# A minibinder on the sheet edge of yeast TPA1

The binder covers an exposed β-strand edge and the adjoining, largely hydrophobic sheet face of the Fe2OG dioxygenase domain of Saccharomyces cerevisiae prolyl 3,4-dihydroxylase TPA1.

Target: SKTDMSINTYTKGCHLLTHDDVIGSRRISFILYLPDPDRKWKSHYGGGLRLFPSILPNVPHSDPSAKLVPQFNQIAFFKVLPGFSFHDVEEVKVDKHRLSIQGWYHI

Starting 90-residue binder: MKIRKLKIDDKLEAEVIDLDDDGEPVLIRIPIPEQDNEEELKELFDKILEFVLLLLDKELTPEAARKAREGHEDLINEFSKILLDRFRRQ

Folding the sequences together gives this model.
Amino acid sequence: SKTDMSINTYTKGCHLLTHDDVIGSRRISFILYLPDPDRKWKSHYGGGLRLFPSILPNVPHSDPSAKLVPQFNQIAFFKVLPGFSFHDVEEVKVDKHRLSIQGWYHI
Amino acid sequence: MKIRKLKIDDKLEAEVIDLDDDGEPVLIRIPIPEQDNEEELKELFDKILEFVLLLLDKELTPEAARKAREGHEDLINEFSKILLDRFRRQ
Repeated sequence: SKTDMSINTYTKGCHLLTHDDVIGSRRISFILYLPDPDRKWKSHYGGGLRLFPSILPNVPHSDPSAKLVPQFNQIAFFKVLPGFSFHDVEEVKVDKHRLSIQGWYHI
Repeated sequence: MKIRKLKIDDKLEAEVIDLDDDGEPVLIRIPIPEQDNEEELKELFDKILEFVLLLLDKELTPEAARKAREGHEDLINEFSKILLDRFRRQ
């Protein structure tokens, strides 16, 4: 098994367009969120992980069905399902930093 | 969308999200209790990774999940180090 990992900081204006992590075969994505522990990250700050269900294989809904708001010391894992596991990172709308450790591993 | 809470052990609870009615779990969120002991953090991450592997890959046996987890010891060590360093910085 192999793990890829990076430390990322999202600042105001940062976002990631909708994708499904199609590269490779079977993988689990992970995100360890490390925003400022003394200042609770709020939903309207943006920077959240949004999940999009699929209408058909490779056709995501235009609206997300779930949003994960970053909180300090929370780790999220999600399954990479080519054509189905569509997600994005909502634009960060405030002058605050969303620090995280992100990566993938495959079996 | 279904949201379920599952206990991993006395200290760890997972929130599992299924994105459709018949669906397999697609997202697992786990709050990590604050620890100031590196070995306890490593134990928590070890339990978390094993739980995640077994929940997300139903073809794995517990033994195979344990062996896959052991192959990621560097990840567990790096998570623990970063969290401890984060708590020590002001």

Binder strand 3 pairs with the target's edge along Ile75, Phe77 and Lys79. Helix 1 covers target Phe77, while helix 2 crosses target Met5, Phe30 and Leu32. All structures and binding effects here are computed, not measured. Each variant is compared with the reference, the best design so far, whose edits it inherits.

## 1. Glu59Gln/Leu60Met/Arg86Tyr

Glu59Gln/Leu60Met/Arg86Tyr leaves predicted binding about the same. The binder's loop trades a salt bridge to target Arg26 for hydrogen bonds to Arg27 and Lys79, and position 60 lets go of target Ile107. Tyr86 reaches target Leu99 but gives up the arginine's hydrogen bonds to the target backbone, so gains and losses may cancel.

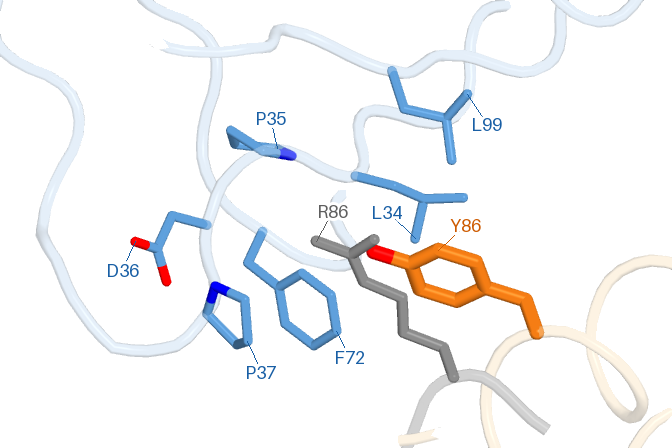
Arg86Tyr near target Leu34, Phe72 and Leu99, with the old side chain gray, the new one orange and target residues blue. Dashes in these pictures mark polar contacts in a single prediction; the text goes by what most predictions agree on, which may be fewer bonds.

## 2. Leu49Trp/Val52Tyr

Leu49Trp/Val52Tyr is expected to hurt. Both original helix 1 side chains rest against target Phe77. Large aromatics might crowd that spot, but the variant cannot be placed reliably enough to tell.

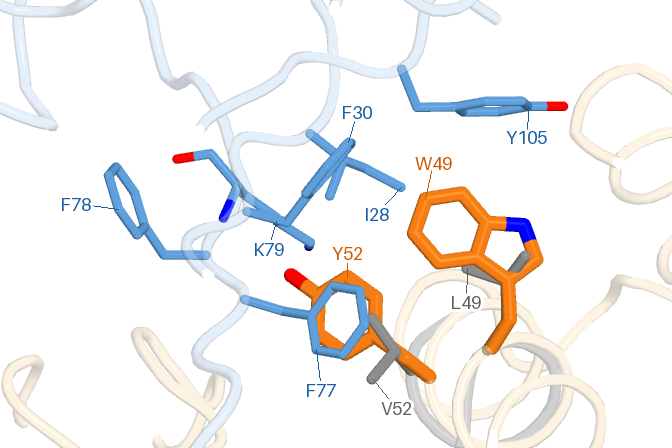
Leu49Trp/Val52Tyr with target Phe30, Phe77 and Tyr105.

## 3. Leu27Gln/Ile48Trp/Asp57Arg

With Leu27Gln/Ile48Trp/Asp57Arg, predicted binding is far weaker. In the reference, these positions respectively meet target Leu51 and Phe78, cover Phe77, and form a salt bridge with Arg26. Added polarity, bulk and charge reversal could each be costly, though no dependable arrangement emerges to check.

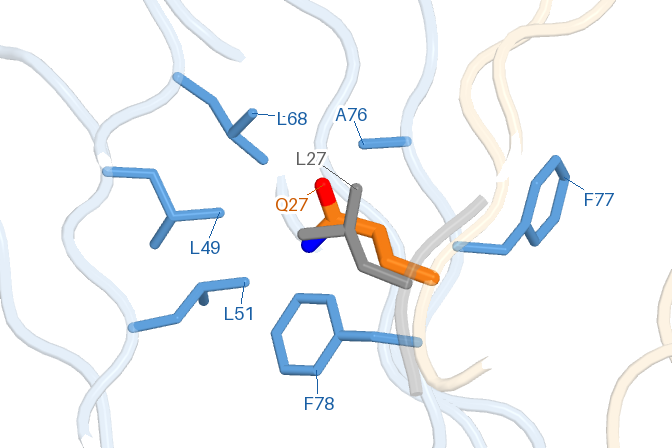
Leu27Gln with target Leu51, Leu68 and Phe78.

## 4. Leu27Phe/Arg29His

Leu27Phe/Arg29His is about level with the reference by the score. Binder Phe27 extends the leucine's reach to target Leu49, Leu68 and Ala76, while His29 leaves target Leu68 and hydrogen-bonds to Gln74. The broader coverage brings no evident net benefit.

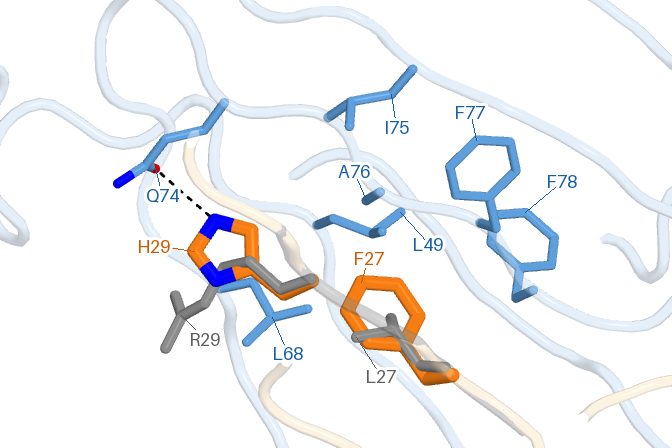
Leu27Phe/Arg29His beside target Leu49, Leu68 and Gln74.

## 5. Val26Glu/Arg86Trp

Val26Glu/Arg86Trp is expected to make little difference. Position 26 loses its backbone pairing with target Lys79. Trp86 spreads onto target Asp36, Pro37 and Leu99, perhaps compensating for the hydrogen bonds the arginine supplies.

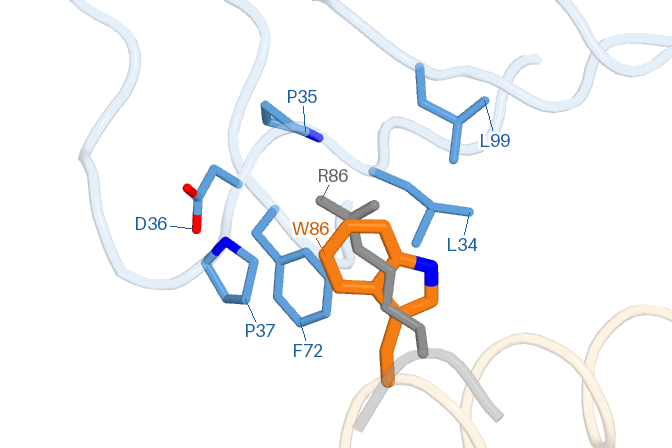
Arg86Trp near target Leu34, Pro37 and Phe72.

## 6. Leu56Ile/His72Leu/Leu75Asp

Leu56Ile/His72Leu/Leu75Asp is about as likely to bind as the reference, by the model. Positions 56 and 72 lose hydrogen bonds to target Lys79 and Thr3, respectively, and Asp75 keeps target Met5 but leaves Thr3 and Phe30. The contacts do not explain this tolerance.

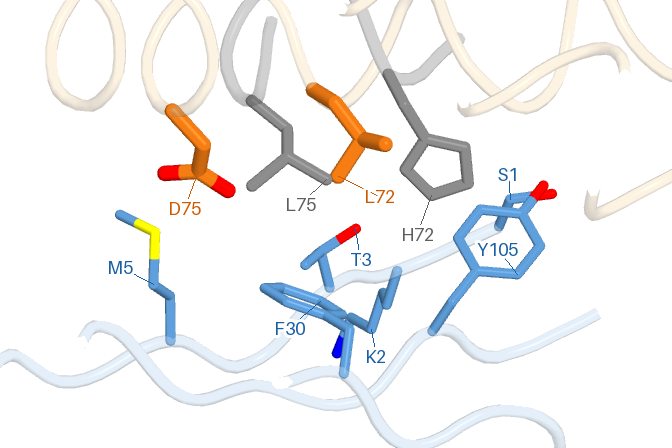
His72Leu/Leu75Asp with target Thr3, Met5, Phe30 and Tyr105.

## 7. Glu43Arg/Leu56Met/Phe87Leu

Predicted binding hardly moves with Glu43Arg/Leu56Met/Phe87Leu. Position 43 stays off the interface, Met56 adds contact with target Phe77 and Phe78, and position 87 shifts from target Asn73 to Phe72. Hydrogen bonds lost elsewhere may offset the extra packing.

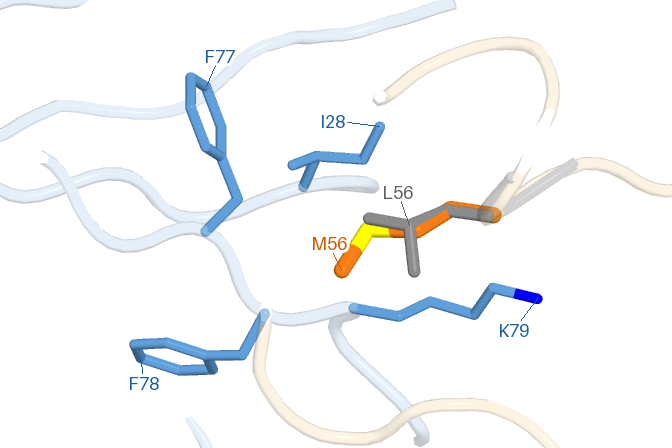
Leu56Met beside target Ile28, Phe77, Phe78 and Lys79.

## 8. Val26Lys/Leu49Ala

Val26Lys/Leu49Ala is expected to reduce affinity. Alanine may leave target Phe77 less covered, and lysine puts positive charge where the binder pairs with target Lys79. Both ideas are tentative because the variant's placement is uncertain.

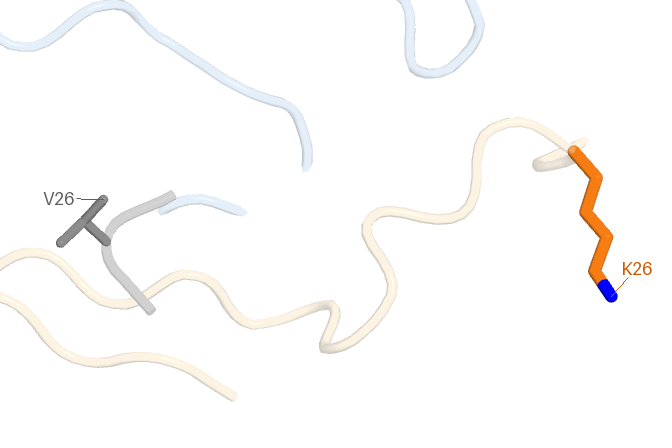
Val26Lys, with the old binder laid onto the new pose and no target residue close enough to draw.

## 9. Phe79Val/Arg86Tyr/Phe87Trp

With Phe79Val/Arg86Tyr/Phe87Trp, predicted binding is far stronger, and this becomes the reference. Binder Val79 retains target Phe30 but withdraws from Leu32, Ile75 and Ile101. Tyr86 lies against target Leu34, Phe72 and Leu99, and Trp87 adds a hydrogen bond to target Asn73. The binder backbone at 68 and 69 also gains hydrogen bonds to target Tyr105.

The smaller valine may let helix 2 settle differently. No edit is isolated, however, and Tyr86 also appears in the neutral variant 1.

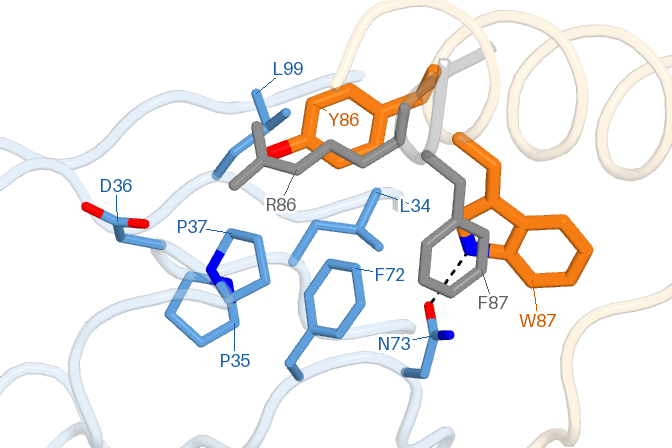
Arg86Tyr/Phe87Trp with target Leu34, Phe72, Asn73 and Leu99.

## 10. Leu27Ile/Arg29Val/Leu75Ile

Leu27Ile/Arg29Val/Leu75Ile is expected neither to help nor to hurt. Position 27 exchanges target Leu68 for Ala76, position 75 exchanges target Thr3 for Tyr105, and position 29 loses a hydrogen bond to target Gln74. Packing seems mostly redistributed.

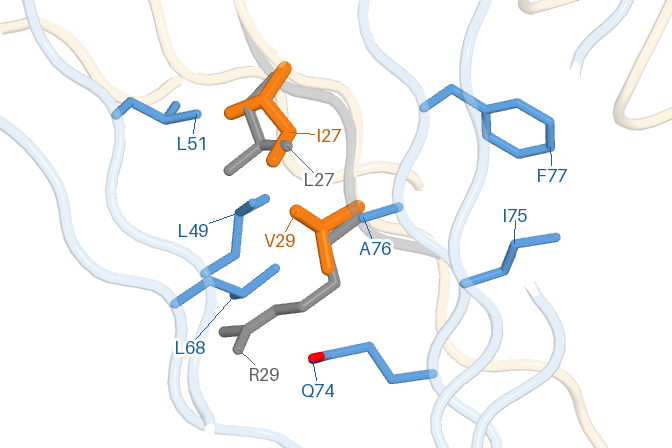
Leu27Ile/Arg29Val near target Leu51, Leu68, Gln74 and Ala76.

## 11. Arg29Val/Gln90Arg

Arg29Val/Gln90Arg is slightly superior by the score and is carried forward. Val29, a good strand former, still touches target Leu68 and Gln74, without the hydrogen bond. Where Gln90 only grazes target Pro37, Arg90 leans on target Phe72. Since Val29 also occurs in the neutral variant 10, the terminal contact may matter, though the accompanying edits differ.

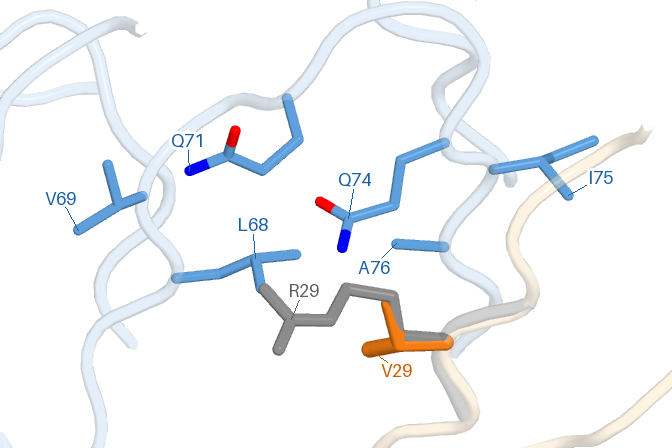
Arg29Val beside target Leu68 and Gln74.

## 12. Leu27Ile/Leu49Thr/His72Asp

Leu27Ile/Leu49Thr/His72Asp is expected to enhance affinity and becomes the reference. Binder Leu49 by now sits against target Tyr105, and threonine keeps that contact while adding a hydrogen bond. Ile27 holds target Leu51 and swaps Leu68 and Phe78 for Ala76. Asp72 stays on target Tyr105 but loses His106. A polar partner for the tyrosine is a plausible source of the gain, although the edits are not separated.

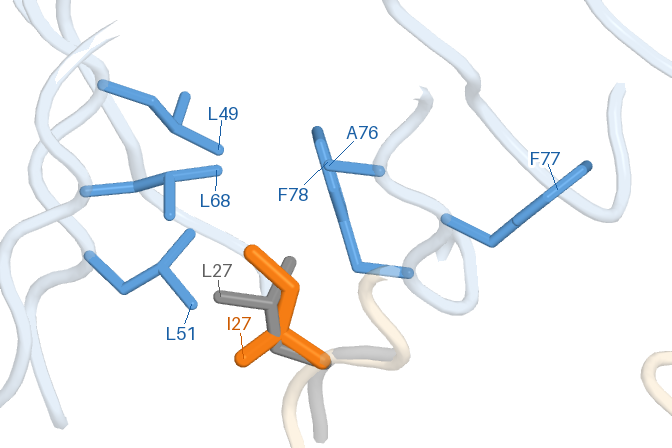
Leu27Ile with target Leu51, Ala76 and Phe78.

## 13. Ile30Leu/Ile32Leu/Trp87Tyr

Ile30Leu/Ile32Leu/Trp87Tyr is less likely to bind, by the model. The leucines preserve backbone pairing with target Ile75 and Asn73, and Tyr87 still hydrogen-bonds to that asparagine, so local contacts explain little. The β-branched isoleucines may better support an extended backbone.

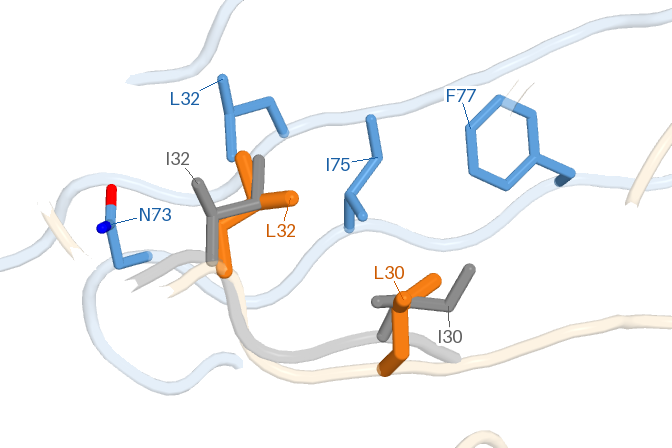
Ile30Leu/Ile32Leu along target Leu32, Asn73, Ile75 and Phe77.

## 14. Ile28Tyr/Thr49Val/Ile76Trp

Ile28Tyr/Thr49Val/Ile76Trp is slightly inferior by the score. Binder Tyr28 maintains backbone pairing with target Phe77. Val49 lacks threonine's hydroxyl and loses the hydrogen bond to target Tyr105, while Trp76 forms its own and reaches target Phe30 and Ile75. That may be only partial compensation.

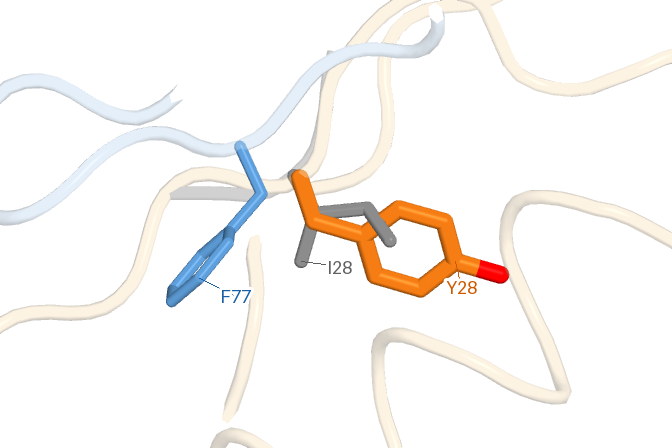
Binder Ile28Tyr opposite target Phe77.

## 15. Ile28Met/Leu56Met

Ile28Met/Leu56Met leaves expected affinity essentially unchanged. Binder position 28 engages target Phe77 through its backbone, which probably explains its tolerance. Met56 gains side-chain contact with target Phe77 and Lys79 but leaves the target's Ile28.

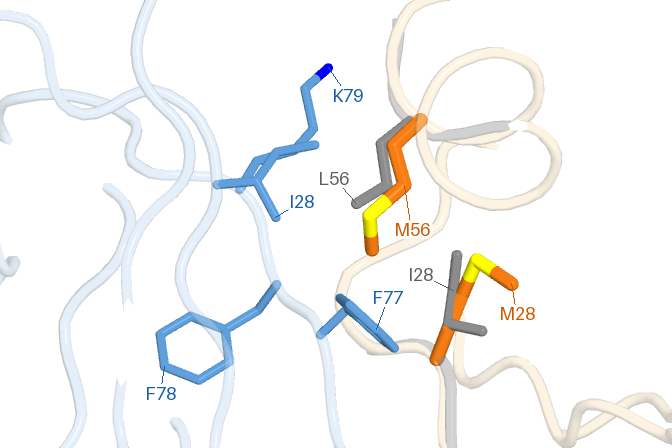
Binder Ile28Met/Leu56Met with target Ile28, Phe77, Phe78 and Lys79.

## 16. Glu34Val/Leu75Asn/Ile82Phe

Glu34Val/Leu75Asn/Ile82Phe gives weaker predicted binding. Position 34 remains peripheral. Asn75 hydrogen-bonds to the backbone of target Thr3 but abandons Phe30 and Tyr105, and Phe82 trades target Met5 for Leu99. Lost hydrophobic cover may contribute, but Asp75 is tolerated in variant 6, so the bulk at 82 or the changed background could matter as much.

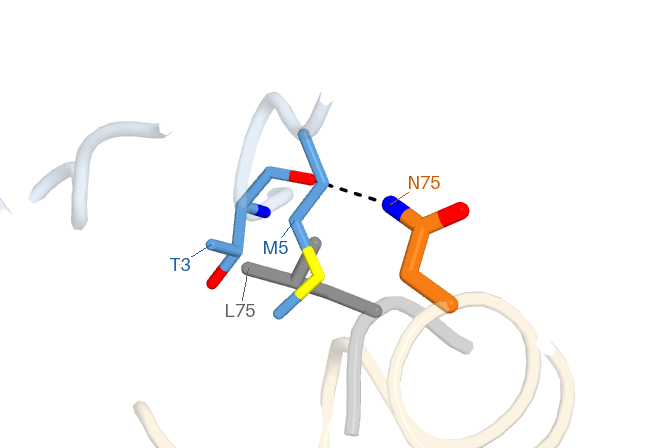
Leu75Asn near target Thr3 and Met5, with the old binder laid onto the new pose.

## 17. Val26Asp/Asp72Asn

Val26Asp/Asp72Asn is expected to help slightly, and both edits are kept. Asn72 remains on target Tyr105 and restores a hydrogen bond to the His106 backbone, plausibly because an amide can donate where a carboxylate cannot. Asp26 leaves target Leu51 and only skims the edge strand, while binder Asp57 gains a salt bridge to target Lys79.

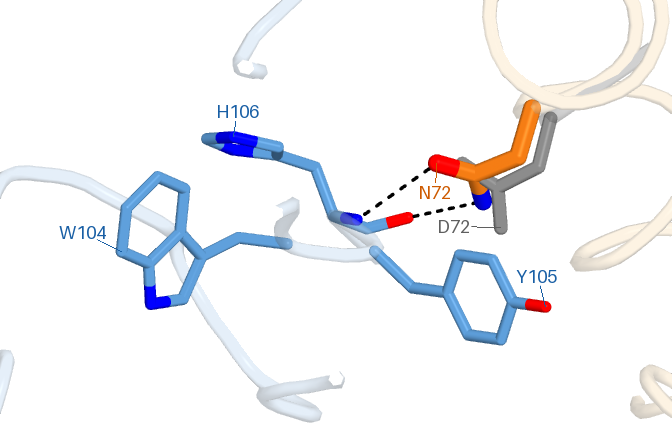
Asp72Asn beside target Trp104, Tyr105 and His106.

## 18. Glu34Tyr/Asn72Trp

Glu34Tyr/Asn72Trp roughly matches the reference by the score. Tyr34 finds no lasting partner. Trp72 keeps the contact with target Tyr105 and the hydrogen bond to the His106 backbone, and adds Ile107, suggesting that this site has room for a large ring without needing one.

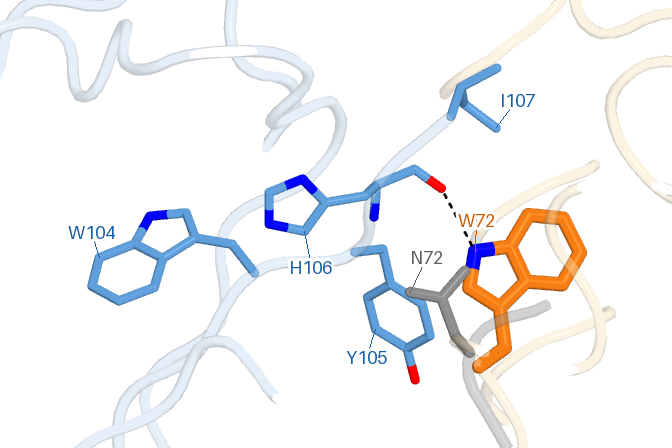
Asn72Trp with target Tyr105, His106 and Ile107.

## What the target wants

Variant 17 is the best overall, with predicted binding far stronger than the start and a confidently modelled interface. It carries Val26Asp/Leu27Ile/Arg29Val/Leu49Thr/His72Asn/Phe79Val/Arg86Tyr/Phe87Trp/Gln90Arg.

Final binder: MKIRKLKIDDKLEAEVIDLDDDGEPDIIVIPIPEQDNEEELKELFDKITEFVLLLLDKELTPEAARKAREGNEDLINEVSKILLDYWRRR

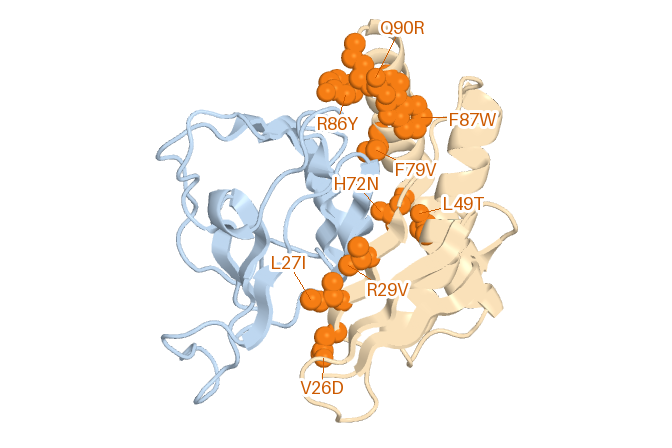
The final complex, with the target pale blue, the binder pale orange and side chains that differ from the start as orange spheres.

The predictions favor a binder that extends the target's sheet, pairing its backbone at 28, 30 and 32 with target Phe77, Ile75 and Asn73, with β-branched residues at 27, 29, 30 and 32. On helix 1, they favor aliphatic side chains at 48, 52 and 56 around target Phe77, and a small hydroxyl-bearing residue at 49 for target Tyr105.

Along helix 2, the favored combination has a hydrogen-bond donor at 72, aliphatic residues at 75, 82 and 83 over the sheet face, and a compact valine at 79. Tyrosine at 86 covers target Leu34, Phe72 and Leu99, tryptophan at 87 bonds to target Asn73, and arginine at 90 rests on target Phe72.

Because the edits come in groups, these preferences describe combinations. The predictions argue against sets that put large aromatics on helix 1 beside target Phe77, pair lysine at 26 with alanine at 49, replace the isoleucines at 30 and 32 along with Trp87, or join a polar residue at 75 to a bulky one at 82.